Target, an ABM domain-containing protein from Bacillales: MSETNFAIALYRPNPGKENELRAIVKEHEPALRQEGLITEHPLTRLEGADGTIIEMFEWKSAEAMHQAHKSPVIWPIWERMMAVAEMANLASLQEANQPFPNFKRLEL

Starting antibody Fv: VH: EVQLVQSGAEVKKPGSSVKVSCKASGYNFLKYAIHWVRQAPGQGLEWIGEIFPLMDLTNYNQKFKDRATLTVDKSTSTAYMELSSLRSEDTAVYYCARGVTTTKYGGGLGIWGQGTLVTVSS VL: DIQMTQSPSSVSASVGDRVTITCKASQGISNELAWYQQKPGKSPKLLIYAGNNLASGVPSRFSDSGSGTDFTLTISSLQPEDFATYFCQQYKSTLWTFGGGTKVEIK

The predicted pose of the binder on its target:
């Protein structure tokens, strides 16, 4: 039986690339849903103090995560993100040192 | 030049753990998965699992799921394979490997580390 | 799980011979198959992937044919450096599996 996983993805924009990153990230959720890779759980976007975009969503299964890595729809979006942003570790957020961090919700 | 350079040979006792490192160089570490494959003396190749550094996504051969842990350190472009609860039948050469293309195209493992002999004996 | 059955387990051949090695998948794998060469004490070396792609630096005497479940590696004219063990491997499923290997020995 496939298990679902909840993802937390962090994209730290390169200097001057904030708007380009946001445009690419806007494409991400529709593409994931088109490919049938995430659950119906709403995707949440947040913004860190340094402009890092945080996306939170739930994969349908472990297979869906692997399908995304082979997808001709999804993988090009991730490559475009990597061209304008760092794929950051959760611990690298400035807020990671706070016991009760708050984030602004990002509307795209 | 694209390279994968592994840590040195290990001699371990049954019940202990081993952690093998695999330092990548010459390419964008985030764009390719690292695979781990082992080969017992005189035997064939056995896939242990893979890790995608982009999202720390792991996938394990079910045989190893409860004993193997794959991790990466993105700051040093290094992958690690830890195998716990070692048995004599875990004596093997352990390889890290990378595909010829990014995962978008799939592909065979075109870049291999030099291998790390792990010997498990009492 | 997709099992890869490789045959023969060994073959004795002379320089100049045509050598064929077969690999059968327990389920359809399209063309998502790779071939490797391994010499004693060395890491495997990728020869062919995705049915028709020779890896960099691999001589044209190596070829692959087949699709679906039945695949054949052919060495059209065996050279001294080709005495080695050969493995097939599928990457169709998330669980990657290898064939048992074929040792090509000098006759």
């Amino acid at each position: 039986m496939s298990e679902t996983n909840f993802a937390i993805a962090l994209y730290r924009p390169n200097p001057g690339k904030e708007n380009e990153l946001r445009a690419i990230v806007k494409e991400h959720e529709p593409a994931l849903r088109q490919e049938g890779l995430i659950t119906e759980h709403p995707l949440t976007r947040l913004e860190g103090a340094d402009g890092t975009i945080i996306e939170m969503f739930e994969w349908k299964s472990a297979e869906a995560m692997h399908q995304a890595h082979k997808s001709p729809v999804i993988w090009p979006i991730w490559e475009r993100m990597m061209a304008v942003a760092e794929m950051a570790n959760l611990a690298s957020l400035q807020e990671a040192n706070q016991p009760f961090p708050n984030f602004k919700r990002l509307e795209l | 030049e694209v390279q994968l350079v592994q840590s040195g040979a290990e001699v371990k006792k049954p019940g202990s753990s081993v952690k093998v490192s695999c330092k990548a160089s010459g390419y964008n570490f985030l764009k390719y998965a690292i695979h781990w494959v082992r080969q017992a003396p005189g035997q064939g190749l056995e896939w242990i699992g893979e890790i995608f550094p982009l999202m720390d996504l792991t996938n394990y051969n079910q045989k190893f799921k409860d004993r193997a842990t794959l991790t990466v350190d993105k700051s040093t472009s290094t992958a690690y394979m830890e195998l716990s609860s070692l048995r004599s039948e875990d004596t093997a050469v352990y390889y890290c490997a990378r595909g010829v293309t990014t995962t978008k195209y799939g592909g065979g493992l075109g870049i291999w580390g030099q291998g790390t002999l792990v010997t498990v004996s009492s | 799980d997709i099992q890869m059955t490789q045959s023969p387990s060994s073959v004795s051949a002379s320089v100049g011979d045509r050598v064929t090695i077969t690999c059968k998948a327990s389920q359809g794998i399209s063309n998502e198959l790779a071939w490797y060469q391994q010499k004693p004490g060395k890491s495997p070396k990728l020869l062919i992937y995705a049915g028709n792609n020779l890896a960099s630096g691999v001589p044209s005497r190596f070829s692959d044919s087949g699709s679906g479940t039945d695949f054949t590696l052919t060495i059209s004219s065996l050279q001294p450096e080709d005495f080695a063990t050969y493995f097939c491997q599928q990457y169709k499923s998330t669980l990657w599996t290898f064939g048992g290997g074929t040792k090509v020995e000098i006759k």

Binder residues carry the prefix H: (heavy chain) or L: (light chain) and are numbered sequentially along each chain, not by an antibody scheme. Target residues have no prefix. Every structure and every verdict on binding here comes from prediction, not measurement.

The site is mostly helical. One part is hydrophobic, formed by Trp75, Trp78 and Met82 together with Met87 from a strand. The other, around Met65, His66 and His69, is more polar. The starting design, which is the first lead, spans both with CDR-H2, supported by CDR-H1, CDR-H3 and CDR-L3.

## Candidate 1

Four substitutions come together: H:p.Leu30Pro, H:p.Met55Leu, H:p.Asn59His and L:p.Thr94Ile. In the current lead, H:Leu30 rests on Met82 and H:Met55 on Trp78, while H:Asn59 and L:Thr94 both meet His66.

The candidate is predicted to bind worse and is set aside. It has no reliable placement on the target, so its contacts cannot be read. Proline may distort CDR-H1, or the larger side chains may crowd His66, but no single substitution can be blamed.

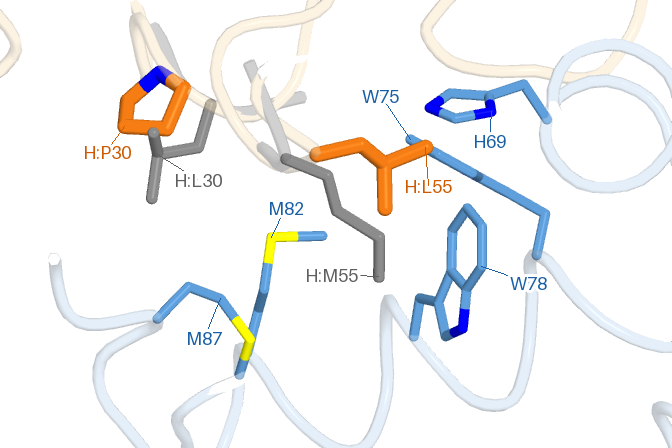
H:p.Met55Leu and H:p.Leu30Pro are laid onto the earlier design's pose near His69, Trp75, Trp78, Met82 and Met87, with old side chains gray, new ones orange and target residues blue. These views use one predicted model apiece and draw its polar contacts as dashes; the discussion ignores those that don't recur across predictions.

## Candidate 2

H:p.Asn59Gln adds a methylene to a CDR-H2 side chain that lies against His66.

Predicted affinity is essentially unchanged, and the current lead stays. Glutamine also lies against His66, which suggests there is room for either amide and little to gain from the extra reach.

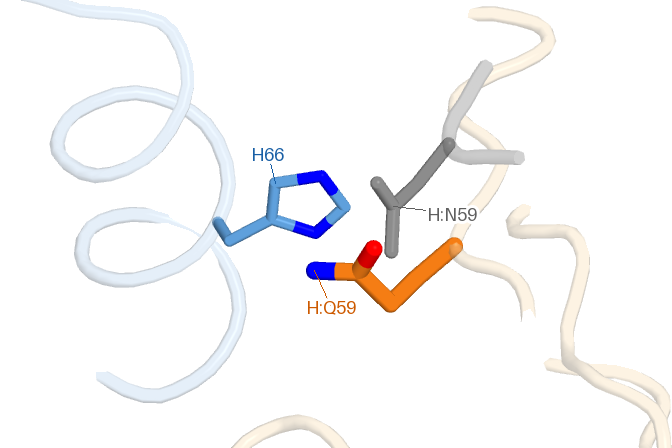
H:p.Asn59Gln is shown with target His66.

## Candidate 3

H:p.Leu54Val shortens the CDR-H2 residue that sits among Trp75, Trp78, Met82 and Met87.

This is a poorer predicted binder than the current lead, and its bound position is uncertain. Valine is still hydrophobic, but it branches next to the backbone and probably cannot reach far enough to fill the space between these tryptophans and methionines.

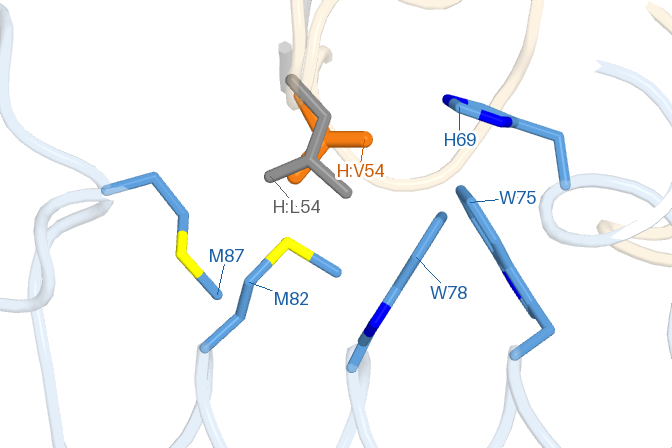
H:p.Leu54Val is shown with target His69, Trp75, Trp78, Met82 and Met87.

## Candidate 4

H:p.Leu57Thr places a small polar residue in CDR-H2, where leucine covers Met65, His66 and His69.

Predicted affinity decreases, so leucine stays. No dependable complex emerges. A plausible reason is that threonine offers too little nonpolar surface to the methionine and the histidine rings, whose flat faces can accept hydrophobic packing even though their edges are polar.

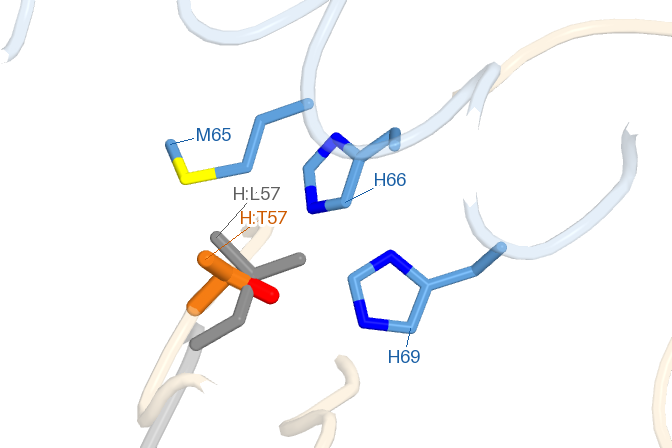
H:p.Leu57Thr appears beside target Met65, His66 and His69.

## Candidate 5

H:p.Leu54Met puts a longer, unbranched side chain in place of the leucine touching Trp75, Trp78, Met82 and Met87.

The candidate is expected to be a weaker binder and is not kept. Its docking is unresolved. Methionine preserves hydrophobicity but is more flexible, and with the surrounding loops as they stand it may fit the patch less snugly than leucine.

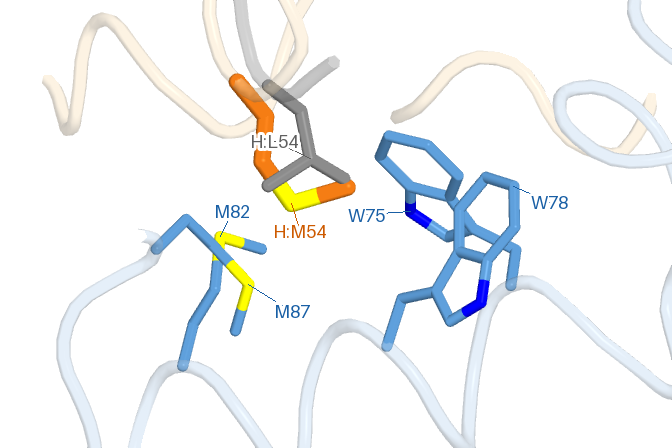
H:p.Leu54Met is shown among target Trp75, Trp78, Met82 and Met87.

## Candidate 6

H:p.Phe52Gly removes a CDR-H2 aromatic ring that leans on His69.

Predicted binding is about the same, and the current lead keeps its phenylalanine. Glycine makes no lasting contact with the target, so the ring's contact with His69 appears dispensable in this design. One possible reason is that H:Leu57 and H:Thr103 also cover that histidine.

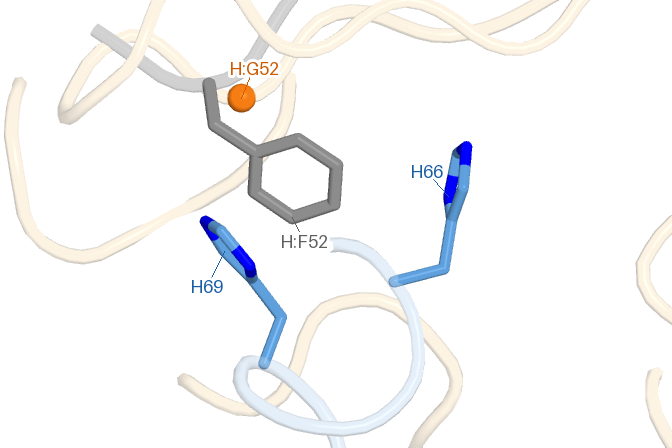
H:p.Phe52Gly is shown with target His66 and His69.

## Candidate 7

H:p.Leu57Tyr introduces an aromatic side chain where leucine meets Met65, His66 and His69.

The result is a predicted loss against the current lead, with no trustworthy pose to inspect. Tyrosine has ample nonpolar surface, but its rigid ring may be too bulky against the helix. Taken with threonine, it suggests that size and shape both matter here.

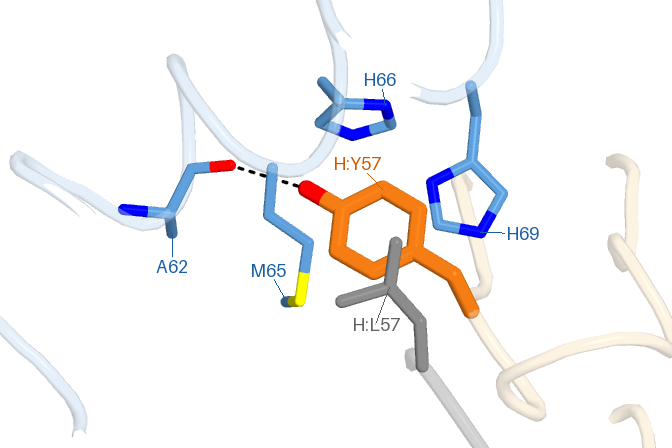
H:p.Leu57Tyr appears beside target Ala62, Met65, His66 and His69.

## Candidate 8

H:p.Leu54Tyr swaps the leucine nestled against Trp75, Trp78, Met82 and Met87 for a phenol ring.

This candidate is predicted to bind worse and is dropped. Its orientation on the target is unclear. Aromatic neighbours do not guarantee room for another ring: the space may suit only an aliphatic chain, and burying a hydroxyl without a partner would be costly.

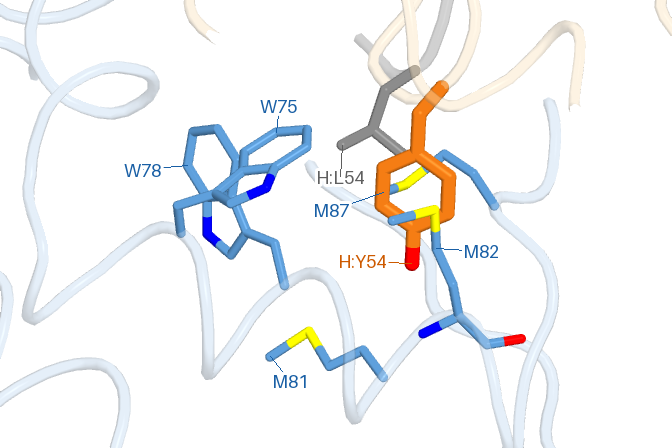
H:p.Leu54Tyr is shown with target Trp75, Trp78, Met81, Met82 and Met87.

## Candidate 9

H:p.Leu57Arg replaces the leucine lying over Met65, His66 and His69 with a long, positively charged residue.

Predicted affinity decreases, leaving the current lead in place. The new contacts cannot be assigned. None of leucine's partners is acidic, so arginine may bring both excess length and an uncompensated charge to a spot that seems to prefer a compact nonpolar group.

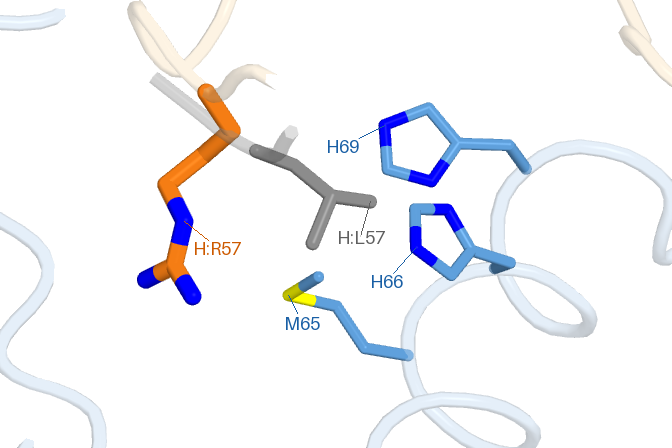
H:p.Leu57Arg is shown with target Met65, His66 and His69.

## Candidate 10

This candidate combines H:p.Phe52Gln, H:p.Leu54Tyr, H:p.Met55Tyr and H:p.Thr103Val. In the current lead, H:Phe52 touches His69, H:Leu54 fills the hydrophobic patch and H:Met55 meets Trp78. H:Thr103 in CDR-H3 rests against His69 and hydrogen-bonds to its backbone.

The combination is a poorer predicted binder and is discarded. It does not settle into a credible complex. Tyrosine at H:54 is already unfavourable alone and could be sufficient cause. A second tyrosine may add crowding, and valine lacks threonine's hydroxyl, but these effects cannot be separated.

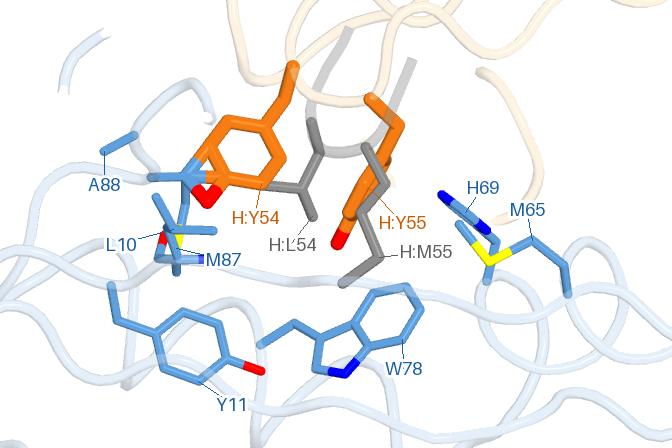
H:p.Leu54Tyr and H:p.Met55Tyr are shown with target residues including Met65, His69, Trp78 and Met87.

## Candidate 11

H:p.Met55Glu puts a carboxylate at the CDR-H2 position where methionine touches Trp78.

A weaker binder is expected, and the starting design remains the current lead. The modelled complex is too uncertain to show contacts. Glutamate is close to methionine in length, so the likelier problem is the cost of stripping water from a charge beside the hydrophobic patch.

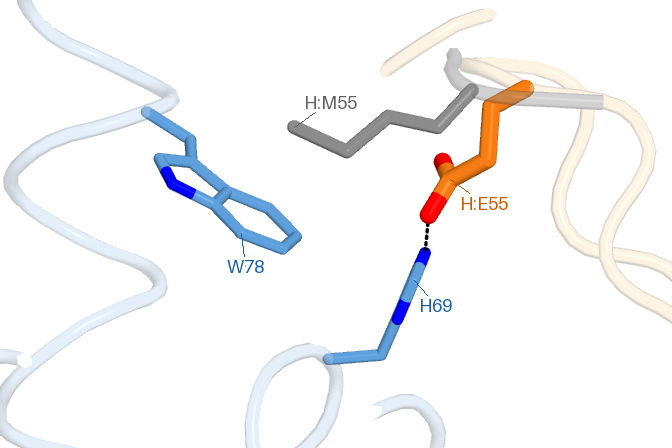
H:p.Met55Glu appears with target His69 and Trp78.

## Candidate 12

H:p.Lys104Pro changes a CDR-H3 lysine that lies along Trp75.

Predicted affinity increases, and this becomes the current lead. Proline only grazes His69, while H:Asn59 now hydrogen-bonds to His66 instead of simply resting against it. With so little direct contact, the benefit is probably indirect. Proline restricts the backbone and may hold CDR-H3 in a useful shape, and removing a charge next to Trp75 could also help.

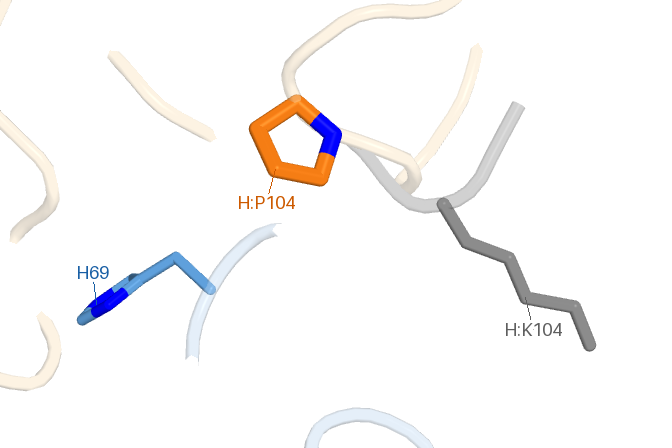
H:p.Lys104Pro is shown near target His69, with the old binder laid onto the new pose.

## Candidate 13

H:p.Thr101Arg lengthens and charges a CDR-H3 residue that has no consistent contact with the target.

The candidate is a better predicted binder and takes over as the current lead, carrying H:Pro104 with it. Arginine makes no consistent contact either, so the contacts do not explain the result. A change in loop conformation or longer-range electrostatics is possible.

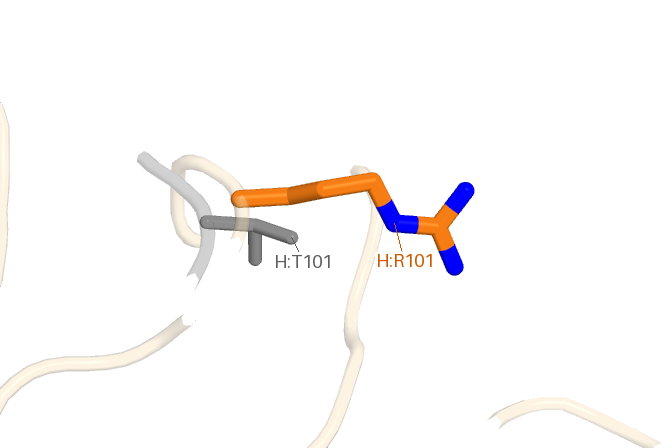
H:p.Thr101Arg is shown with no target residue close enough to be drawn.

## Candidate 14

H:p.Tyr105Asn replaces a CDR-H3 tyrosine that just brushes Pro76 and Glu79.

This brings a predicted loss, and tyrosine is retained. Asparagine has no stable contact with the target, and H:Leu30 loses a contact with Met87 that it makes in the current lead. That change in another loop suggests the tyrosine helps position the binder, despite its own light touch.

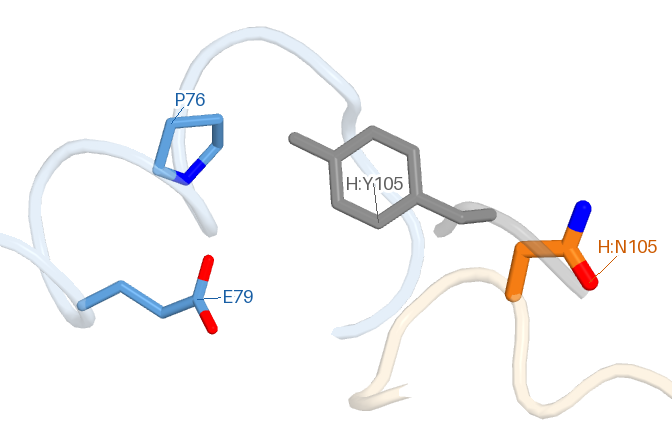
H:p.Tyr105Asn is shown with target Pro76 and Glu79.

## Candidate 15

H:p.Leu54Met and H:p.Met55Ser in CDR-H2 come with H:p.Gly99Val and H:p.Gly106Tyr in CDR-H3. In the current lead, H:Leu54 touches Trp75, Trp78 and Met87, and H:Met55 touches Trp59, His69 and Trp78. Neither glycine engages the target consistently.

The candidate is expected to be a stronger binder and becomes the current lead. The Fv shifts on the target. H:Met54 reaches Met82 as well as Trp75, Trp78 and Met87, and H:Ser55 sits against His69 and hydrogen-bonds to it. H:Tyr106 lies against Lys70, while H:Val99 has no regular target partner. H:Arg101 now meets Trp75 and hydrogen-bonds to the His69 backbone. In exchange, H:Leu30 leaves Met87, H:Lys31 leaves Met82, and H:Asn59 loses its hydrogen bond to His66.

No single substitution can take the credit. H:p.Leu54Met alone is a predicted loss in the starting design, so its fit likely depends on context, perhaps on the smaller neighbour or the shifted pose. The other substitutions might also simply outweigh its cost.

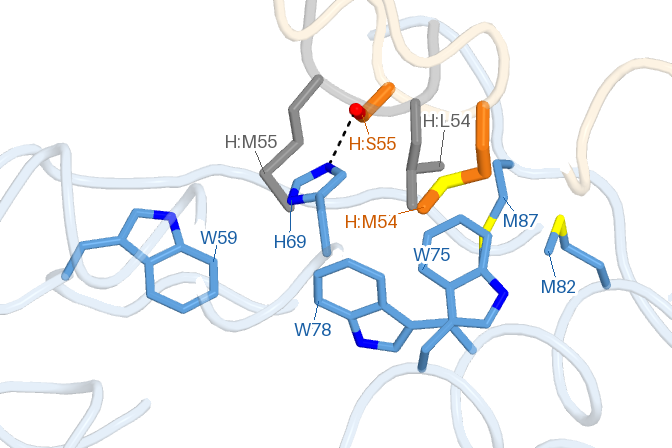
H:p.Leu54Met and H:p.Met55Ser are shown with target Trp59, His69, Trp75, Trp78, Met82 and Met87.

## Final design and target preferences

Candidate 15 ranks best overall and is predicted to bind far better than the start. It carries H:p.Leu54Met, H:p.Met55Ser, H:p.Gly99Val, H:p.Thr101Arg, H:p.Lys104Pro and H:p.Gly106Tyr, with the light chain unchanged.

Final sequence: VH: EVQLVQSGAEVKKPGSSVKVSCKASGYNFLKYAIHWVRQAPGQGLEWIGEIFPMSDLTNYNQKFKDRATLTVDKSTSTAYMELSSLRSEDTAVYYCARVVRTTPYYGGLGIWGQGTLVTVSS VL: DIQMTQSPSSVSASVGDRVTITCKASQGISNELAWYQQKPGKSPKLLIYAGNNLASGVPSRFSDSGSGTDFTLTISSLQPEDFATYFCQQYKSTLWTFGGGTKVEIK

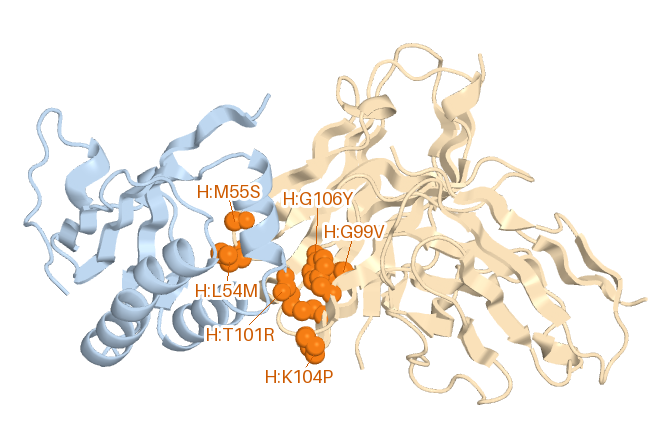
The whole final complex is shown with the target pale blue, the binder pale orange and side chains that differ from the start as orange spheres.

The predictions favor a heavy-chain interface centred on CDR-H2, which is modelled with confidence in the final design. H:54 needs a hydrophobic, nonaromatic side chain long enough to reach Trp75, Trp78, Met82 and Met87: leucine in the starting context, or methionine in the final combination. H:Leu30 adds cover at Met82. At H:57, leucine suits Met65, His66 and His69 better than any alternative tried.

Around these anchors, the favored design supplies polar partners. H:Ser55 and H:Arg101 hydrogen-bond to His69, and the H:Thr58 backbone hydrogen-bonds to His66, beside an amide at H:59. Lys70 forms a salt bridge with H:Glu50 and contacts the rings of H:Phe52 and H:Tyr106. In CDR-H3, proline at H:104 and tyrosine at H:105 are favored despite little direct contact, probably for loop shape.

The predictions argue against valine or tyrosine at H:54, small polar, aromatic or positively charged replacements at H:57, a negative charge at H:55, and trading the ring at H:105 for a small amide.